Nanobody mutations against a beta-lactamase

The target is a beta-lactamase from Campylobacteraceae.

Target sequence: MKKITKILVFSIPIFFLGCTAQNQGVKPSATTQSGKQDSQIVQKATTNLAQICDGLSIADCAYKGDKFYNQGDFRSAIYAYDTNCARQDVNSCLKMAKMFEKGEGVSVSKAAALDIYERACYSGNTPSCKDMQRLQK

Starting nanobody, numbered sequentially along its chain: EVQLVESGGGLVQPGGSLRLSCVGSGRILSLYYTGWYRQAPGQEPEFLARISVVEITDYADSVKGRFTISRDLAKSTVYLQMDYLKPEDTAVYYCNARRLFSTDSAWGQGTQVTVSS

Backbone model:
Amino acid sequence: MKKITKILVFSIPIFFLGCTAQNQGVKPSATTQSGKQDSQIVQKATTNLAQICDGLSIADCAYKGDKFYNQGDFRSAIYAYDTNCARQDVNSCLKMAKMFEKGEGVSVSKAAALDIYERACYSGNTPSCKDMQRLQK
Amino acid sequence: EVQLVESGGGLVQPGGSLRLSCVGSGRILSLYYTGWYRQAPGQEPEFLARISVVEITDYADSVKGRFTISRDLAKSTVYLQMDYLKPEDTAVYYCNARRLFSTDSAWGQGTQVTVSS
């Protein structure tokens, strides 16, 4: 407790902006030094997936994630959902759980999906209870 | 509630390497957002690296390319590999973890890293 200063700058506001909010001072500025590599690395830096939802509301970030998901861009989709999940948006957490089941943007992990469904179910999300039961077989 | 214990700090010469470990006890880390921060005396705390529950990593510009975060869920451990260390990397290094669906973070006690000749 006392070693955790309860300094607001580290606690809830930072986590509500997600881990990407801790990177607020990170701007897409250092592309010159990474320019030694081929354009594929530069394309990734230009996309800057860690900032995919910078400044977006939960609703706008979810819409952006769904758009990427429907386009088959699972890396971008899961970055958006992860950002929202870190901000306590249960629906985005559940979308990540389904992506863990299918290995979309991440390696397949039934255990991670099950853990997400269990916690959502115990928090009152009734549809998650069906997904939890389905994975427990 | 997870309890975190850092280790692996010490004195190292400029250009050297260290690997920090953060062991989480009592809980499986698979549903934790975990990361590393540092604080030098008289300075504001600085974010260094994060690994999300989906194992997506993110780094501060000041350490990108030199530091690598990883985790081993079987050992309940988060790692920070630090290469090409500089005197300005001297600080107390903290790991933290926040469980999915929680607003509270757990913090380790910190481990000192000193980079000097």
């Amino acid at each position: 407790m006392k070693k955790i200063t309860k300094i607001l700058v580290f606690s809830i506001p930072i986590f509500f902006l997600g881990c990407t909010a801790q990177n607020q001072g990170v701007k897409p500025s250092a592309t010159t030094q990474s320019g030694k590599q081929d354009s594929q690395i530069v394309q990734k830096a230009t996309t800057n997936l860690a900032q995919i939802c910078d400044g977006l509301s939960i609703a706008d970030c979810a819409y952006k994630g769904d758009k990427f998901y429907n386009q088959g861009d699972f890396r971008s989709a899961i970055y958006a959902y992860d950002t929202n999940c870190a901000r306590q948006d249960v629906n985005s957490c559940l979308k990540m759980a389904k992506m863990f089941e299918k290995g979309e943007g991440v390696s397949v992990s039934k255990a991670a999906a099950l853990d997400i469904y269990e916690r959502a179910c115990y928090s009152g999300n009734t549809p998650s209870c069906k997904d939890m039961q389905r994975l427990q077989k | 509630e997870v309890q975190l214990v850092e280790s692996g700090g010490g004195l190292v010469q400029p250009g050297g390497s260290l690997r920090l470990s953060c062991v989480g006890s009592g809980r499986i880390l698979s549903l934790y957002y975990t990361g590393w921060y540092r604080q030098a005396p008289g300075q504001e705390p600085e974010f260094l690296a994060r690994i999300s529950v989906v194992e997506i990593t993110d780094y501060a510009d000041s350490v990108k390319g030199r530091f690598t975060i990883s985790r081993d869920l079987a050992k309940s451990t988060v790692y920070l590999q630090m290469d090409y260390l500089k005197p300005e990397d001297t600080a107390v290094y903290y790991c933290n973890a926040r469980r999915l669906f929680s607003t509270d973070s757990a913090w380790g006690q910190g481990t000192q890293v000193t980079v000097s000749s």

All structures and effects on binding described here are computed predictions, and none has been tested experimentally.

The binder's D58, in CDR2, hydrogen-bonds to target N23. Does D58S reduce predicted binding? No, binding holds, and the starting design remains the current lead. Serine only grazes target A50, so the lost bond seems dispensable.

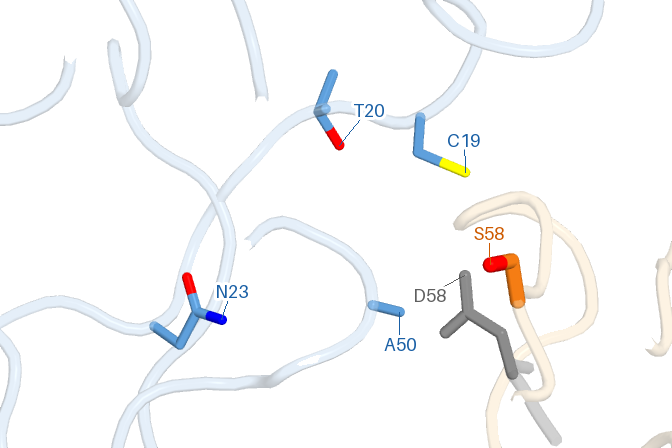
D58S is shown with the old side chain in gray, the new one in orange, and target C19, T20, N23 and A50 in blue. In every panel, a dashed line is a polar contact in that particular model; the discussion ignores those that don't recur across predictions.

In CDR3, binder R99 rests against target R119, pairing two positive charges. Can you say whether R99S raises predicted binding? It doesn't; binding is flat, and R99 stays. Serine hardly reaches R119. In the shifted pose, binder R27 gains a salt bridge to target D115 while binder V54 leaves target F100 and V106, so gains and losses may cancel.

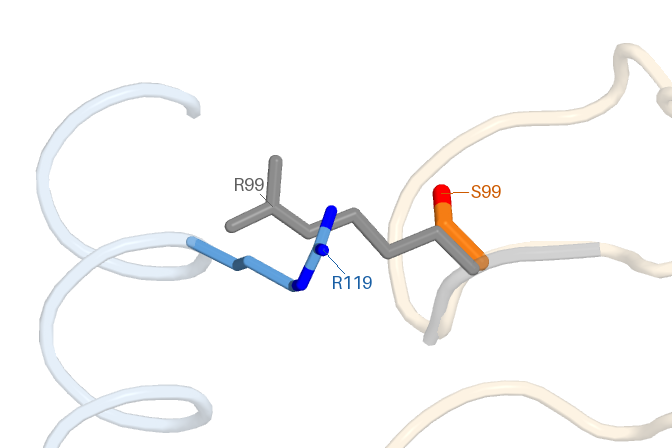
R99S is shown beside target R119, with the old binder laid onto the new pose.

Binder I56, in CDR2, lies against target Y79. Is the I56N variant a predicted improvement over the current lead? Yes, and it becomes the new lead. Asparagine keeps the Y79 contact and adds hydrogen bonds to target D82 and T83, suggesting that an amide suits this polar stretch of helix. Elsewhere, binder R99 gains a salt bridge to target D115, and binder S102 loses its backbone hydrogen bond to target Q88.

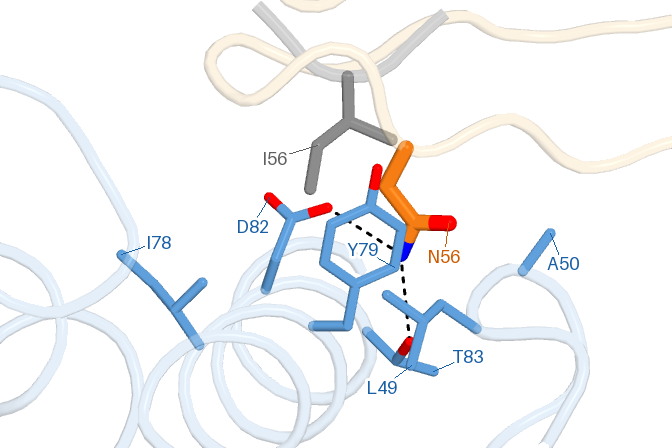
I56N is shown with target Y79, D82 and T83.

Binder F101, in CDR3, sits against target C93, R119 and A120. Does F101E reduce modeled binding? Yes, sharply, and it is dropped. No reliable pose emerges, so contacts cannot explain the loss. A carboxylate may be costly to bury in this largely nonpolar patch, even near an arginine.

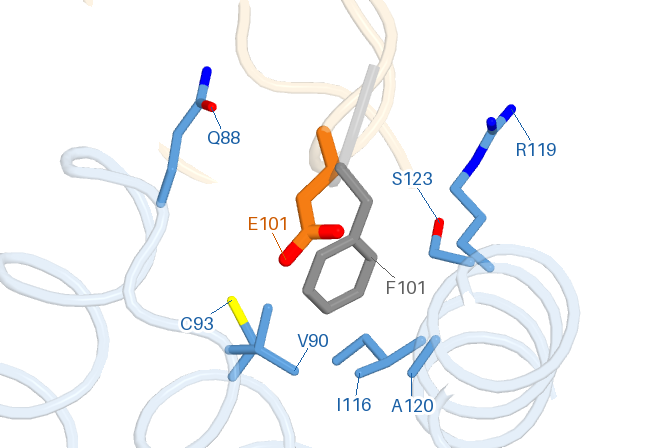
F101E is shown with target V90, C93, R119 and A120.

F101Y adds a hydroxyl to the same ring beside target C93, R119 and A120. Does it raise predicted binding? It doesn't; binding is level, and the lead is unchanged. Tyrosine keeps those contacts and also reaches target V90 and S123, but the wider footprint brings no evident benefit.

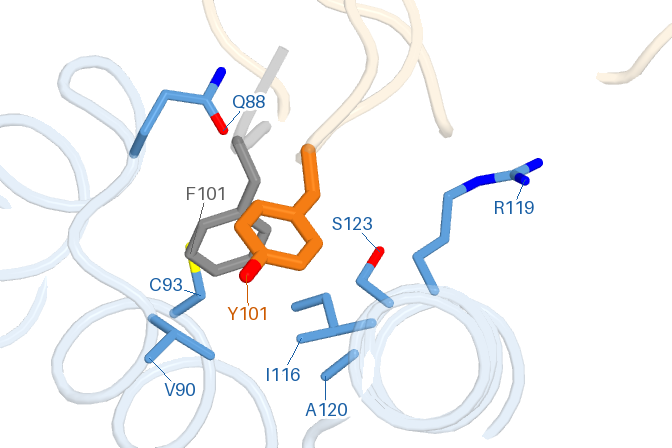
F101Y is shown with target V90, C93, R119, A120 and S123.

Binder T57, in CDR2, only brushes target A50. Is T57V an improvement in computed binding? No, it's on par and is not kept. Valine is just as peripheral. Binder Y33, V54 and F101 gain contacts as the pose moves, perhaps offset by the lost hydrogen bond from binder N56 to target T83.

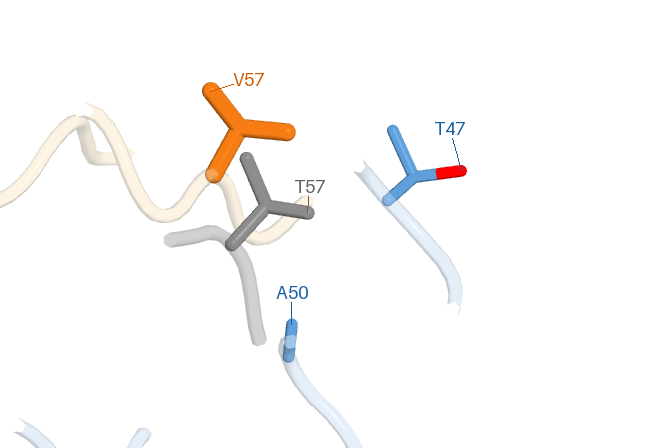
T57V is shown with target T47 and A50.

Binder N56 touches target Y79 and hydrogen-bonds to D82 and T83. Does N56D reduce predicted binding? Yes, by a wide margin, so N56 stays. The variant cannot be placed with confidence. Aspartate probably fails because it removes the amide's hydrogen-bond donor and sets a negative charge beside target D82.

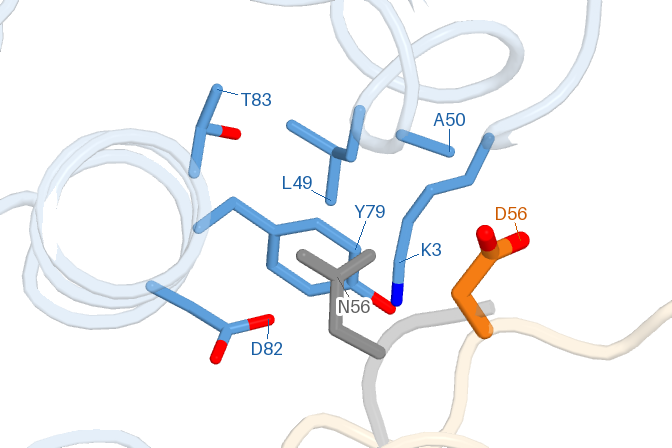
N56D is shown with target Y79, D82 and T83.

Binder V54, in CDR2, nestles among target I78, D82, F100 and V106. Can you say whether V54W raises modeled binding? It doesn't; it lowers it greatly and is discarded. There is no dependable pose to inspect, but tryptophan is plausibly too bulky for a site that accommodates valine.

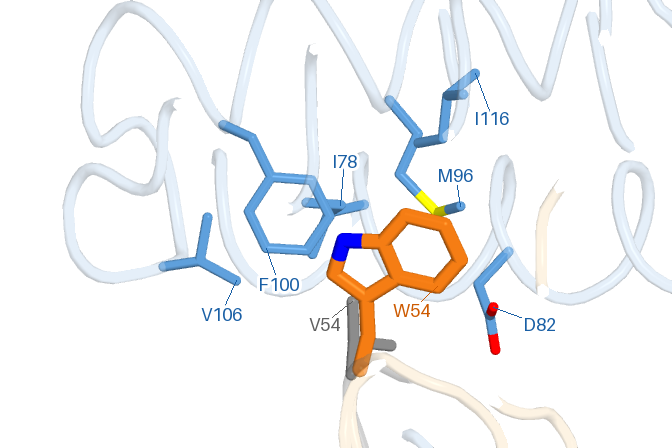
V54W is laid onto the earlier design's pose, with target I78, D82, F100 and V106.

F101L puts a branched aliphatic side chain where the binder's ring meets target C93, R119 and A120. Is this variant a predicted improvement? Yes, a large one, and the current lead becomes I56N+F101L. Leucine keeps those contacts and adds target V90. Binder Y33, in CDR1, gains hydrogen bonds to the backbone of target D82 and A86, and binder S102 recovers its bond to target Q88. Since tyrosine also reaches V90 without benefit, the likelier explanation is that the smaller leucine lets the surrounding loops seat better.

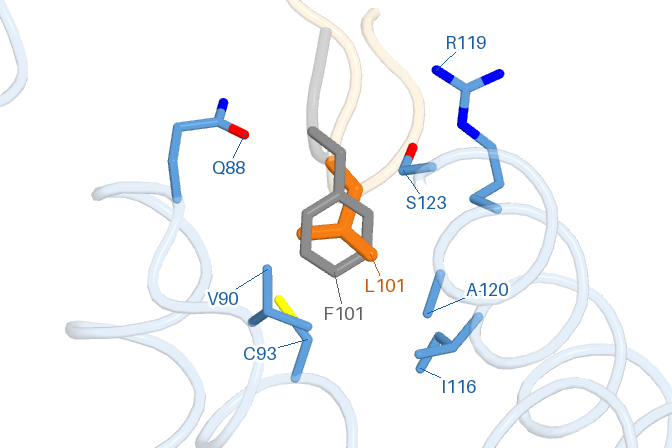
F101L is shown with target V90, C93, R119 and A120.

In this lead, binder D58 has no lasting contact with the target. Does D58T reduce expected binding? No, binding holds, and the lead stands. Threonine finds no stable partner either, and the loss of a contact between binder R98 and target F16 appears to cost little.

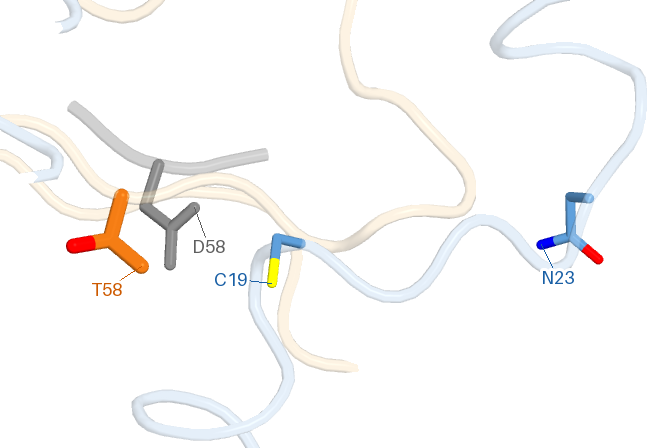
D58T is shown with target C19 and N23.

N56V removes the binder's amide beside target Y79, D82 and T83. Does it raise predicted binding? It doesn't; it lowers it, and N56 is retained. Valine lies against target A50 and Y79, but its side chain cannot hydrogen-bond, and binder Y33 also loses its bond to the target D82 backbone. As with the original isoleucine, nonpolar contact seems a poor substitute for asparagine's bonds.

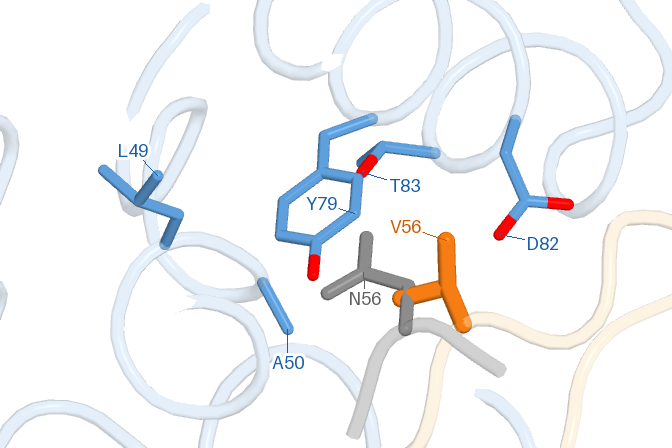
N56V is shown with target A50, Y79, D82 and T83.

Binder L100, in CDR3, leans on target C85 and I116. Is L100P an improvement in modeled binding? Yes, and it joins I56N+F101L in the current lead. Proline gives up C85, keeps I116 and gains a backbone hydrogen bond to target R119, while binder V53 picks up target M96. The ring restricts the backbone and may hold the loop in a shape suited to the new bond.

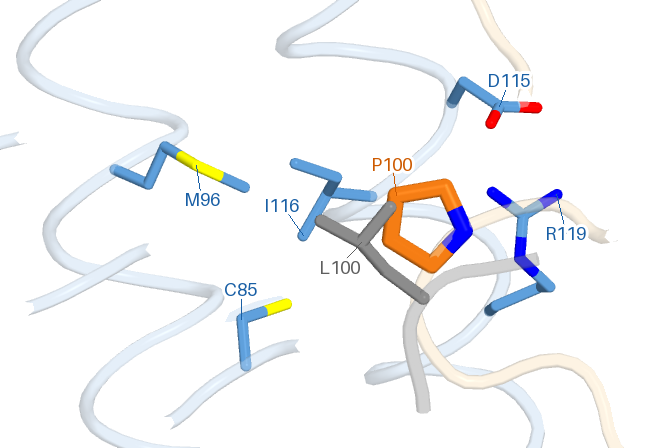
L100P is shown with target C85, M96, I116 and R119.

Binder V53, in CDR2, now contacts target M96 and F100. Does V53T reduce predicted binding? No, binding holds, though the mutation is not adopted. Threonine only skims target D82, M96 and F100, suggesting that close nonpolar packing here contributes little.

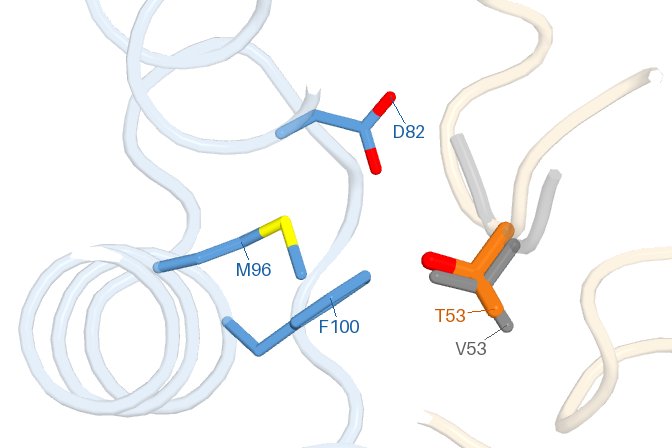
V53T is shown with target D82, M96 and F100.

Binder D58 still lacks a steady partner. Can you say whether D58N raises computed binding? It doesn't; binding is flat, and the lead is unchanged. Asparagine makes only glancing contact with target Q24 and A50, so the charge at this position seems unimportant.

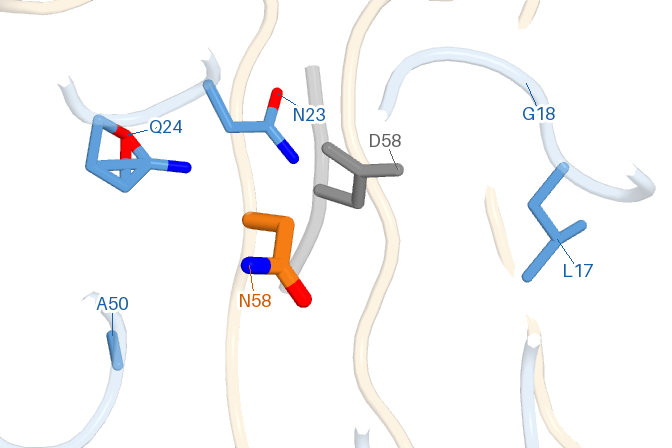
D58N is shown with target N23, Q24 and A50.

Binder S52, in CDR2, hydrogen-bonds to target D82. Is S52N a predicted improvement? No, it's a large step backward, and S52 stays. Asparagine loses the bond and scarcely meets target D82 and A86. Binder N56 also loses its bond to D82, and binder V53 leaves target M96. The longer side chain probably displaces the loop, disrupting its neighbors too.

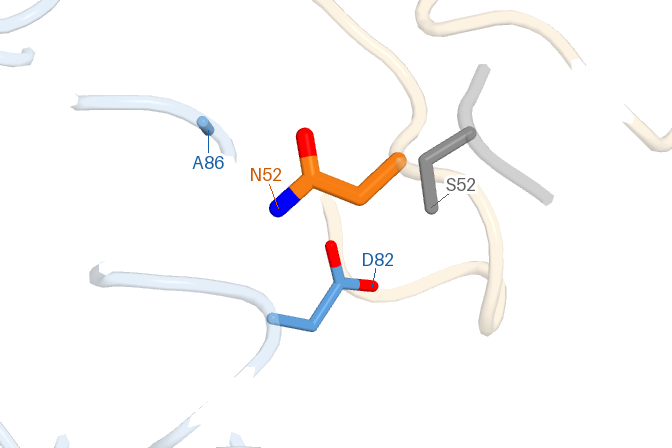
S52N is shown with target D82 and A86.

Binder N96, in CDR3, makes no consistent target contact. Does N96H reduce modeled binding? No, it stays about the same, and the lead stands. Histidine settles against target F16, which lies outside the main helical site and apparently offers little.

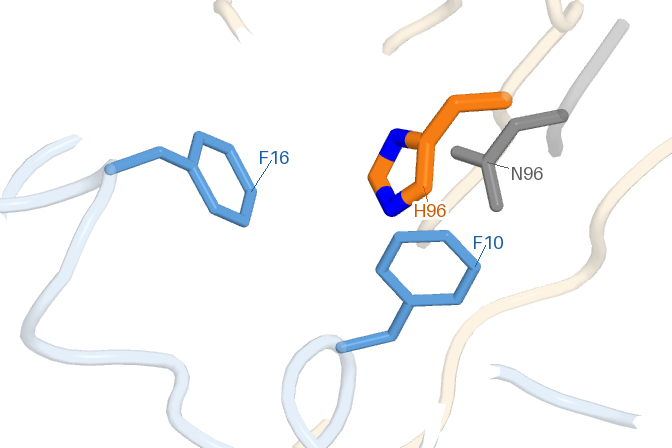
N96H is shown with target F10 and F16.

Binder V54 now touches target I78, Y79, D82, F100 and V106, and its backbone hydrogen-bonds to target R75 and Y79. Does V54I raise predicted binding? It doesn't; binding is level, and valine is kept. Isoleucine preserves most of the packing but loses V106 and the backbone bonds, while binder L31 leaves target A111. The site seems to tolerate one extra carbon without rewarding it.

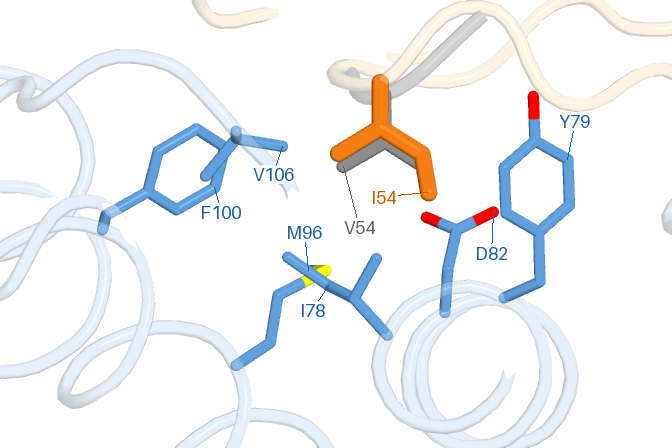
V54I is shown with target I78, Y79, D82, F100 and V106.

D58H places a ring where the binder's aspartate has no regular contact. Is this variant a predicted improvement? No, it's on par and is set aside. Histidine just brushes target A50 and T83, consistent with a position on the fringe of the interface.

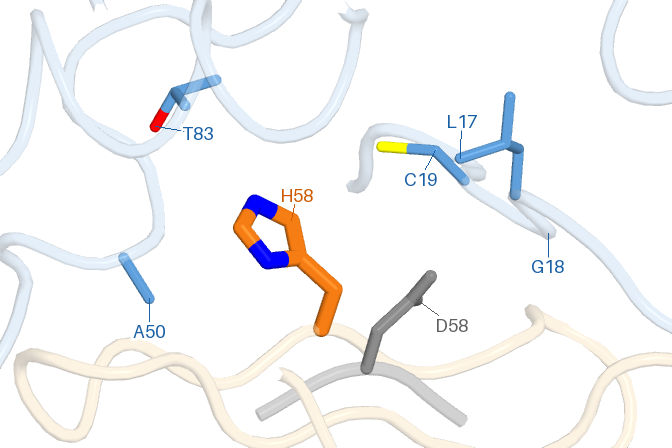
D58H is shown with target C19, A50 and T83.

The best design overall is I56N+F101L+L100P, which has a confidently modeled interface and is predicted to bind far better than the starting nanobody.

Final sequence: EVQLVESGGGLVQPGGSLRLSCVGSGRILSLYYTGWYRQAPGQEPEFLARISVVENTDYADSVKGRFTISRDLAKSTVYLQMDYLKPEDTAVYYCNARRPLSTDSAWGQGTQVTVSS

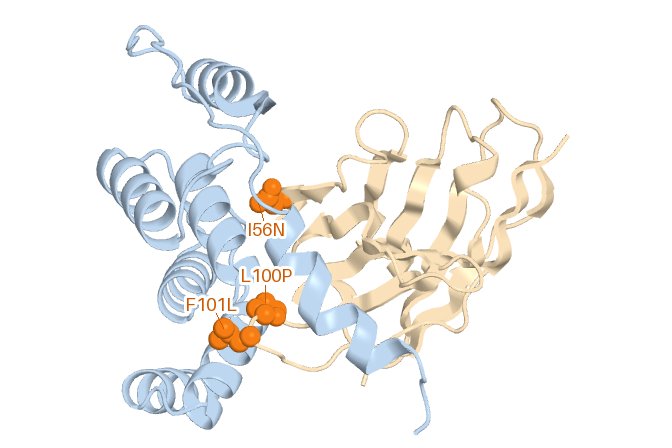
The final complex is shown with the target in pale blue, the binder in pale orange and the side chains that differ from the start as orange spheres.

The predictions favor a binder that surrounds target D82 with neutral hydrogen-bond donors: Y33, a small serine at 52, and an asparagine at 56 that also reaches target T83. Beside these, binder position 54 suits a modest branched side chain against target I78, Y79 and F100. In CDR3, they favor proline at 100, against target I116 and R119, and leucine at 101, against target V90, C93, R119 and A120.

The modeled results argue against a negative charge at binder position 56 or 101, a purely nonpolar side chain at 56, tryptophan's bulk at 54, and lengthening S52 to asparagine. The mutations tried at binder positions 53, 57, 58, 96 and 99 leave predicted binding about the same.